Q: The target is the ribosomal protein S18 acetylase RimI-like enzyme from Thermodesulfobacteriota.

Target sequence: MLDFTALTADNFYDFEKEILSSEEVFPENIRESSESCLATLQSAGGMGLVAFFQGRYVGNVLGFQPLGEVFTDLKLHDVYGENSVNLIYLSNIVTLPEFQHQGFGRQLLKAFVNAAENAGFQKVGGHFRCNGSLKNFKALGGQELASFDNWYDTGETYTYCDLALGDCRPA

Starting binder: NSSSSASAEEERQNYGNLLIFLLLVYRRIRRRGGRMTDEQFEDLVEKIRRRAASESVAEKLLRVLRDMKNQ

Folding the sequences together gives this model.
């Protein structure tokens, strides 16, 4: 059973060591920094969760409400056009390697989705590779809306998905 | 004073949003193995000055941007 703690700009430094160590699973040139995590948590609609198993750090998730230049840079006009969307964007989700393949990633994602609904968002959105995170997101009711080849020059195809919250939740 | 609190909160949110934008742009540049060009730098300076909620926010972001340029 995972335990979750809300991650905010006010308590970030209580978890900074664990959060930055989790980024070692990524290539150095795409790792989140303390400043990037704080920017997310300080931004409009910024939120996060830290997950623990029996007192041990397992991983974390971050999201924010994409506005202005960020909305454009994430290509969300391609998905939503000129429509107003009360959306939280899932910007980072990580589970430490020793805790992977135990269902913890799905539990963390579900906890984030529930927190987003409680905060009043209408949708959770994200760009996903064709991987376990995409499978888990779709299992929670996420829908594929667009495909982006060579996303951010990764050489990989990413799928933008969103998940409706509240009255639009799948049965 | 709720007006003061709202202004401080708005500046924090504005800083966070624009910093996210800068970090996304910088990540793209570094993934390509390149450096920020003078043209990219000037474009980002203009966007910061147009979008920053205050001179204080603009100055903080421009300091970050100059550090990125000097990498």
């Amino acid at each position: 059973m995972l335990d979750f703690t809300a991650l905010t700009a006010d308590n970030f430094y209580d978890f900074e060591k664990e959060i930055l160590s989790s980024e070692e699973v990524f290539p150095e040139n795409i790792r989140e920094s303390s400043e990037s995590c704080l920017a997310t948590l300080q931004s409009a609609g910024g939120m996060g969760l830290v997950a623990f198993f029996q007192g041990r750090y397992v991983g974390n998730v971050l999201g924010f409400q994409p506005l202005g230049e960020v909305f454009t840079d994430l290509k969300l006009h391609d998905v939503y056009g000129e429509n107003s969307v009360n959306l939280i964007y899932l910007s980072n989700i990580v589970t430490l390697p020793e805790f992977q393949h135990q269902g913890f990633g799905r539990q963390l994602l579900k906890a984030f989705v529930n927190a987003a609904e409680n905060a009043g968002f209408q949708k959770v959105g994200g760009h996903f590779r064709c991987n376990g995170s995409l499978k888990n997101f779709k299992a929670l009711g996420g829908q594929e809306l667009a495909s982006f080849d060579n996303w951010y020059d990764t050489g990989e195809t990413y799928t933008y998905c969103d998940l409706a919250l509240g009255d639009c939740r799948p049965a | 004073n709720s007006s003061s609190s709202a202004s401080a909160e708005e500046e924090r949110q504005n800083y966070g949003n624009l910093l996210i934008f800068l970090l996304l742009v910088y990540r793209r540049i570094r993934r390509r193995g390149g450096r920020m060009t003078d043209e990219q730098f000037e474009d980002l300076v203009e966007k910061i000055r147009r979008r920053a909620a205050s001179e204080s926010v603009a100055e903080k972001l421009l300091r970050v941007l100059r550090d990125m340029k000097n990498q």

All structures and substitution effects here come from computational prediction, not measurement. What does S56E do in the binder's third helix?

A: It ranks lower than the starting design, which remains the reference. Neither the serine nor the glutamate version is placed reliably on the target, so no contact explains the drop.

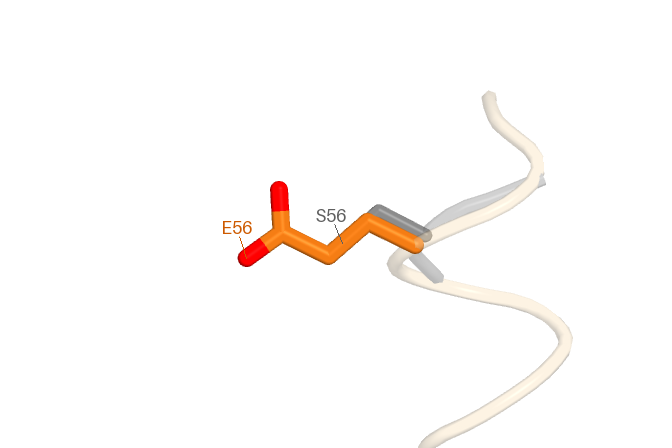
S56E, with the old binder laid onto the new pose, the old side chain gray and the new one orange; target residues, otherwise blue, are too distant to be drawn. The close-ups each come from a single predicted structure, whose polar contacts are dashed; the text goes by what most predictions agree on, which may be fewer bonds.

Q: What about R30L/K47R, in the first and second helices?

A: The pair is predicted to be tolerated, and the reference stays. Binder position 30 loses its positive charge and position 47 keeps one, but the binding mode is still uncertain.

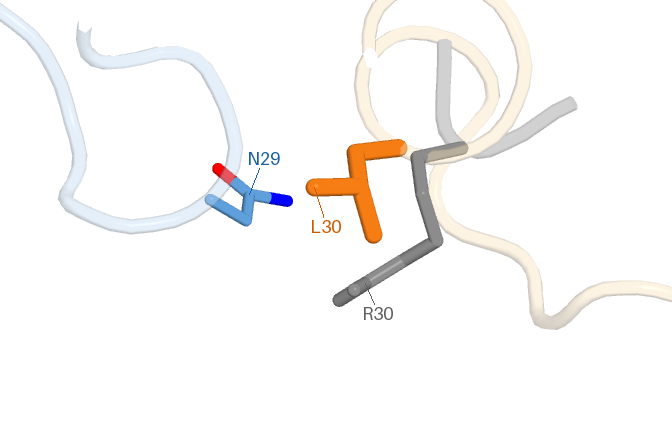
R30L beside target Asn29.

Q: How does F21N, in the first helix, fare?

A: It comes out behind in the prediction. An aromatic ring gives way to a small polar amide that is less suited to helices, though without a dependable pose the cause is unclear.

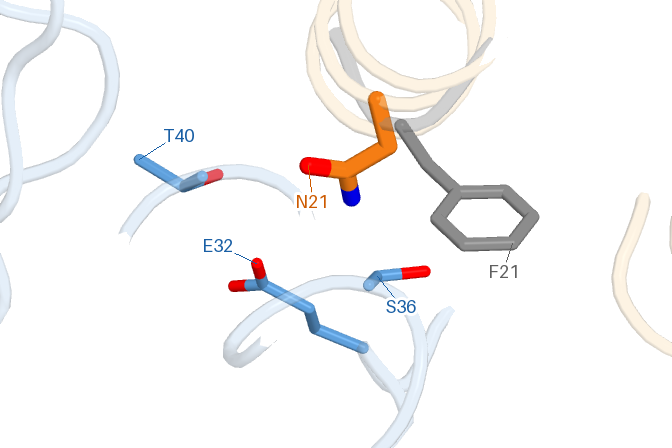
F21N with target Glu32, Ser36 and Thr40, the old binder laid onto the new pose.

Q: And F21I/L24Q?

A: Predicted binding is weaker. Binder position 21 stays hydrophobic but loses its ring, while position 24, a turn along the helix, becomes polar. There are no trustworthy contacts to compare, and neither substitution can be blamed alone.

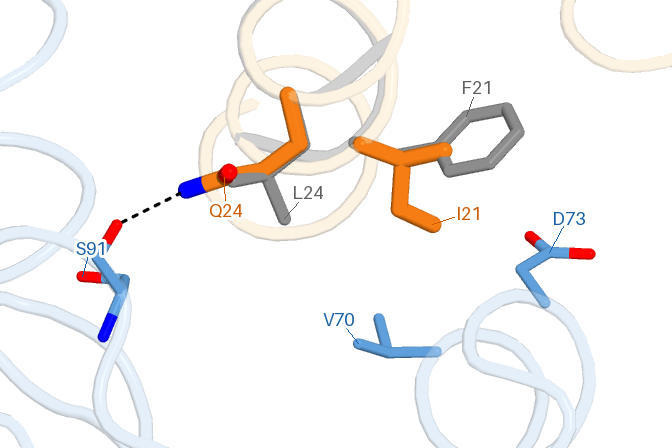
F21I/L24Q with target Val70, Asp73 and Ser91, the old binder laid onto the new pose.

Q: What happens with R12M/F21Y/R28N?

A: This mutant also ranks below the starting design. The first helix gives up two positive charges and gains a hydroxyl on its ring at position 21. The complex remains unresolved, and the effects cannot be separated.

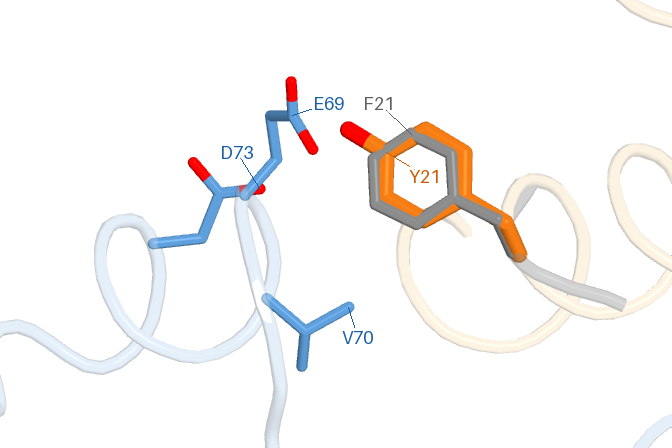
F21Y with target Glu69, Val70 and Asp73, the old binder laid onto the new pose.

Q: What does L24R do?

A: The modelled interface improves greatly, and this mutant becomes the reference. With Leu24 the binder has no well-defined place on the target. Arg24 forms a salt bridge with target Asp73, lies against Leu74 and Tyr152, and hydrogen bonds to Tyr152, including a backbone interaction. Arginine plausibly suits this spot because its long stem can cover nonpolar surface while its charged tip reaches the acid and other hydrogen bond acceptors.

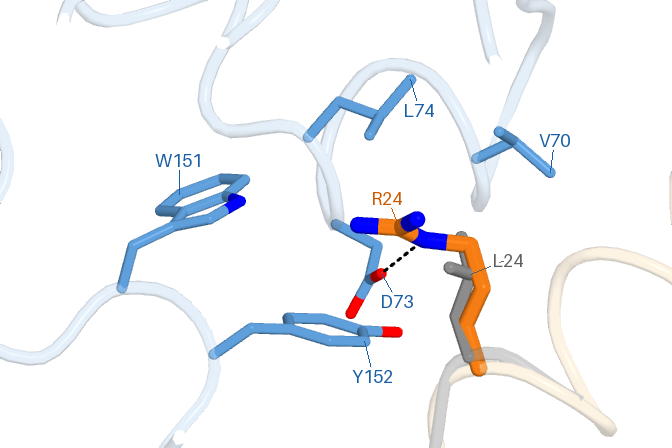
L24R among target Val70, Asp73, Leu74, Trp151 and Tyr152.

Q: From there, what is the effect of R24L/R28N?

A: It is predicted to be severely damaging. In the reference, binder Arg28 joins Arg24 in pairing with target Asp73, hydrogen bonds to Tyr152, and rests against Tyr152 and Asp153. Without these arginines the pose becomes uncertain again. Reverting position 24 could account for that alone, so the cost of Asn28 is unknown.

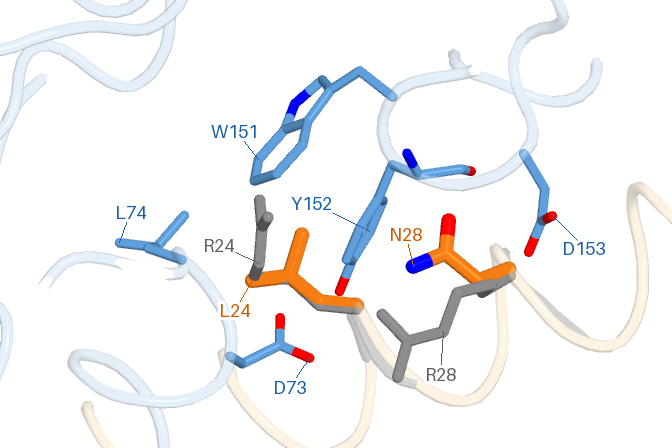
R24L/R28N laid onto the earlier pose, near target Asp73, Leu74, Tyr152 and Asp153.

Q: How about R51K, in the second helix?

A: It ranks lower and is not kept. Binder Arg51 both packs against target Glu69 and forms a salt bridge with it. Lysine keeps the bridge without the packing, and binder Lys47 gains its own bridge to Glu69. These modest differences do not clearly explain the loss.

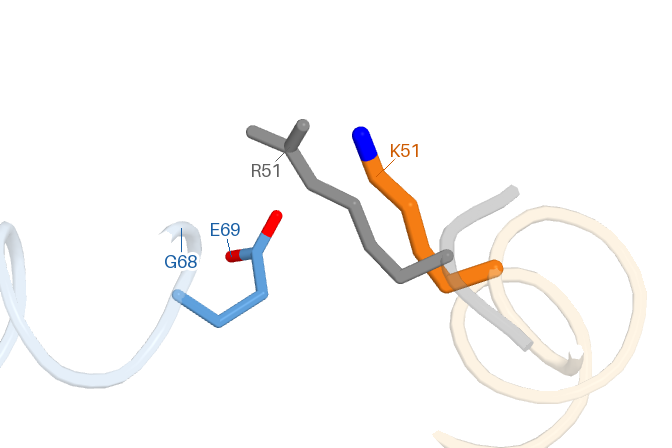
R51K beside target Gly68 and Glu69.

Q: What comes of G16A/R27K/R51S?

A: It comes out ahead, and all three substitutions enter the reference. In the first helix, Gly16 has a backbone hydrogen bond to target Ser43, whereas Ala16 nestles against Ala39, Gln42 and Ser43. Binder Lys27 preserves the arginine's salt bridge to target Glu32 and adds packing with Ile30. Binder Ser51 only grazes target Glu69, giving up that salt bridge. Elsewhere, binder Leu19 meets target Glu35, and binder Asn17 loses a backbone hydrogen bond to target Ser43.

Alanine may help by filling a small space and steadying the helix, but no substitution is isolated. The result does suggest that a salt bridge from position 51 is dispensable in this combination.

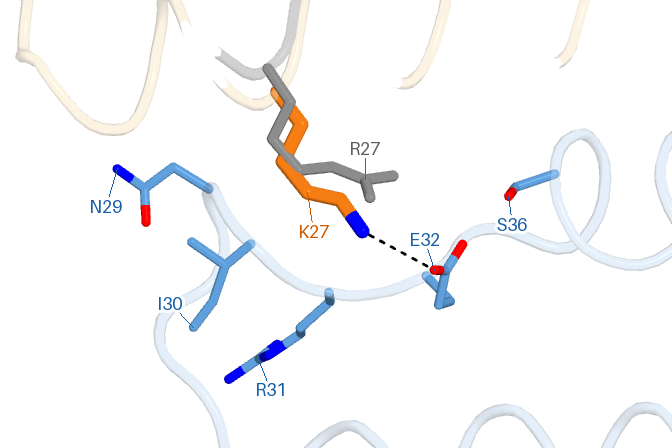
R27K with target Asn29, Ile30, Arg31, Glu32 and Ser36.

Q: And R32S/K47R?

A: The ranking is about the same, so the reference stands. Binder Ser32 loses the packing and salt bridge that arginine makes with target Asp153, while binder Arg47 adds a salt bridge to the existing packing with target Glu69. The loss and gain may cancel, or both may matter little.

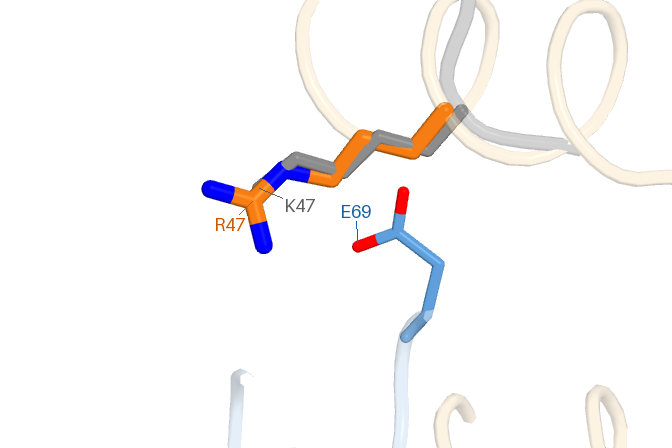
K47R next to target Glu69.

Q: What does L18T/I48V do?

A: The pair is predicted to be advantageous and is carried forward. Leu18, in the binder's first helix, leans on target Glu69, but Thr18 has no lasting contact, and neither does isoleucine or valine at position 48 in the second helix. Meanwhile, binder Lys27 gains a hydrogen bond to the backbone of target Ile30, binder Arg28 gains one to target Tyr152, and binder Arg32 stops packing against target Asp153. The smaller side chains may let the helices settle differently, although which one matters is unknown.

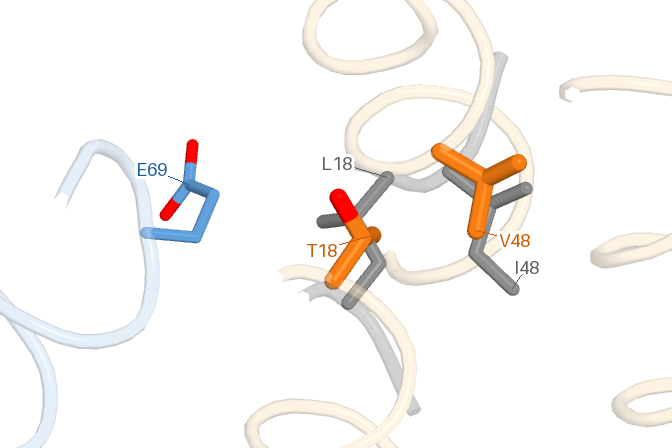
L18T/I48V with target Glu69.

Q: Does D67E, in the third helix, change anything?

A: Predicted binding is essentially unchanged, and Asp67 stays in the reference. Both side chains are acidic and neither consistently reaches the target, which fits a neutral result.

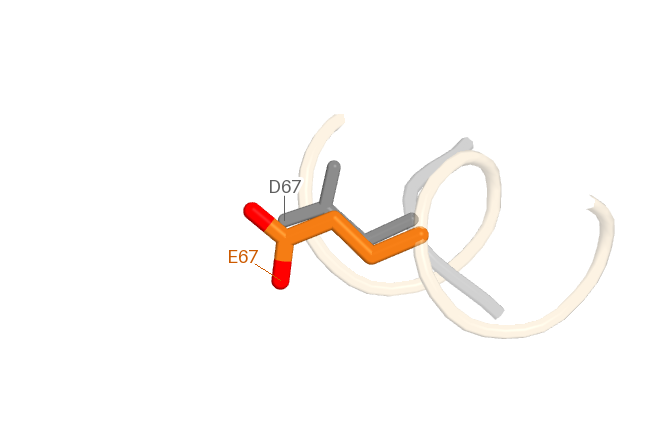
D67E, with no target residue near enough to draw.

Q: What about V45A, in the second helix?

A: It ranks about level with the reference and is not adopted. Neither valine nor alanine engages the target here, and the binder apparently accommodates the smaller residue.

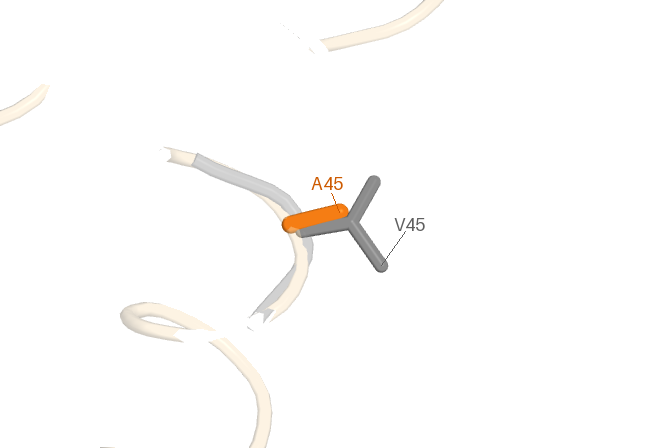
V45A, with no target residue in drawing range.

Q: How does Y15F, in the first helix, fare?

A: It falls far behind in the prediction. Binder Tyr15 has no persistent contact with the target, yet removing its hydroxyl leaves no reliable pose. The interface contacts do not explain this. The hydroxyl might support the binder's own structure, but that is conjecture.

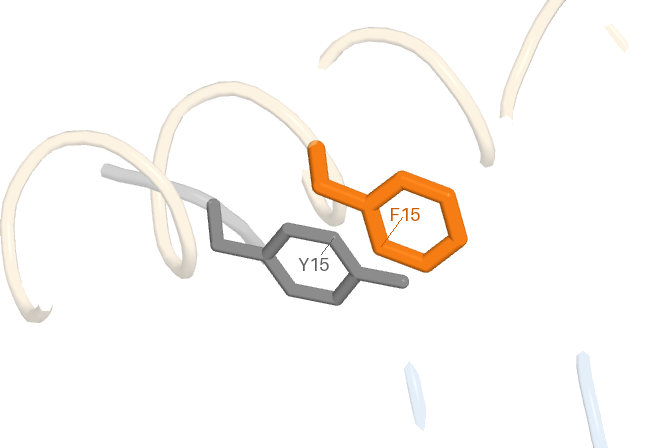
Y15F, with no target residue close enough to appear.

Q: What is the effect of K27M?

A: Predicted binding is much weaker. In the reference, binder Lys27 lies along target Ile30 and hydrogen bonds to its backbone; with methionine, the binder's placement becomes uncertain. Methionine has a similar shape but no charge or side-chain hydrogen bond donor. Since both arginine and lysine support a defined complex, this target loop, which also carries Glu32, seems to favor a positively charged donor.

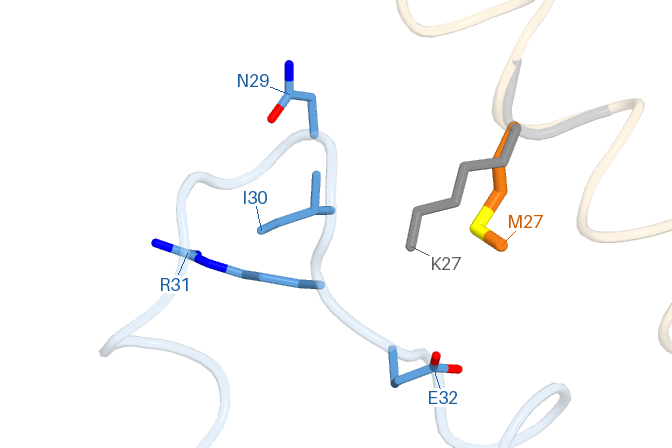
K27M laid onto the earlier pose, beside target Asn29, Ile30, Arg31 and Glu32.

Q: And N17L/V25N/K69H?

A: The modelled interface deteriorates sharply, and the binder sits in a different pose. Binder Asn17 hydrogen bonds to the backbone of target Gln65 and packs against Leu67, whereas Leu17 meets target Ser43 and Phe64. Farther along the first helix, Val25 only brushes target Asp73, and Asn25 brushes Asp73 and Tyr152. Binder position 69, in the third helix, has no stable contact either way. Losing the Asn17 hydrogen bond is a plausible cause, but the other substitutions may contribute.

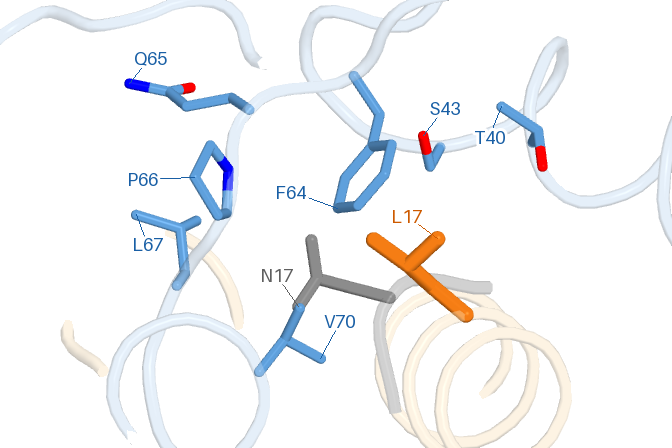
N17L among target Thr40, Ser43, Phe64, Gln65 and Leu67.

Q: What happens with A16F?

A: It ranks far lower, and the reference is retained. Binder Ala16 fits closely against target Ala39, Gln42 and Ser43, and with phenylalanine no convincing pose emerges. Glycine and alanine are both accommodated, so the ring is probably too bulky for the place where these helices meet.

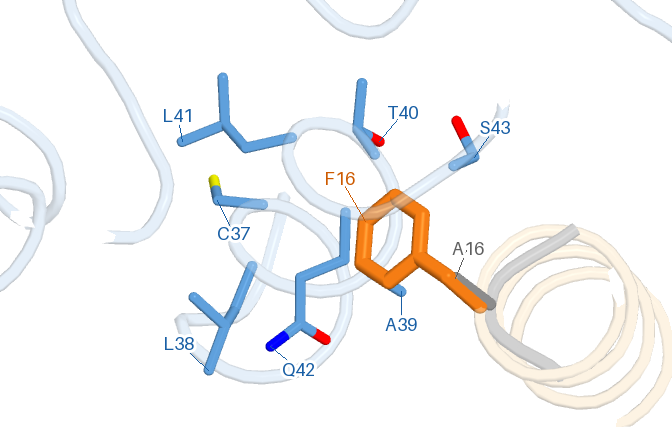
A16F laid onto the earlier pose, against target residues including Ala39, Gln42 and Ser43.

Q: Which design is best overall?

A: It is the one carrying G16A/L18T/L24R/R27K/I48V/R51S, which ranks far above the start and has a confidently predicted interface.

Its sequence is: NSSSSASAEEERQNYANTLIFLLRVYKRIRRRGGRMTDEQFEDLVEKVRRSAASESVAEKLLRVLRDMKNQ

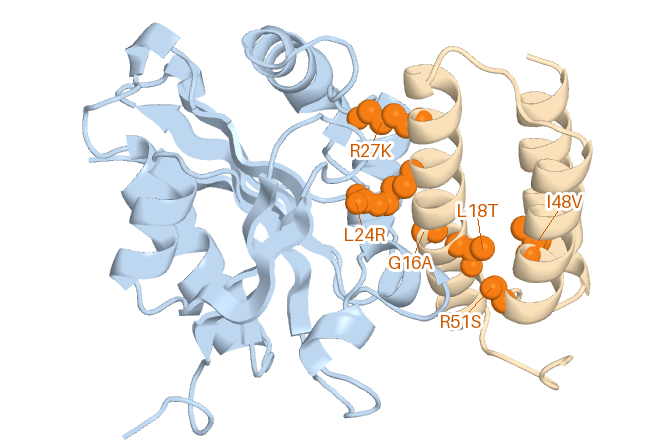
The whole final complex, with the target pale blue, the binder pale orange and side chains that differ from the start as orange spheres.

Q: What does this target want from a binder?

A: The predictions favor a long helix with a nonpolar middle followed by a basic stretch. The clearest single gain is binder Arg24, which pairs with target Asp73 and lies against Leu74 and Tyr152. Around it, binder Arg28 engages target Asp73 and Tyr152, binder Arg31 reaches target Ile30 and the Tyr152 backbone, and binder position 27 favors a positively charged donor facing target Ile30.

In the middle, binder position 16 needs a small side chain such as alanine. Binder Leu19, Ile20 and Leu23 cover the target helix from Glu35 to Thr40, with Ile20 also reaching target Phe64 and Val70, and binder Phe21 rests on target Glu69, Val70 and Asp73. Nearer the start of the helix, binder Arg12 and Asn17 hydrogen bond to the backbones of target Gln42 and Gln65, respectively, and binder Gln13 meets target Ser43 and Ala44. Many of these roles rest on the modelled structure, without a single substitution to test them. Salt bridges from binder positions 32, 47 and 51 look more negotiable, although R51K alone ranks lower.

The predictions disfavor bulk at binder position 16, leucine at 24, methionine at 27 and, in the starting design, asparagine at 21. They also favor keeping binder Tyr15, even though it has no steady hold on the target.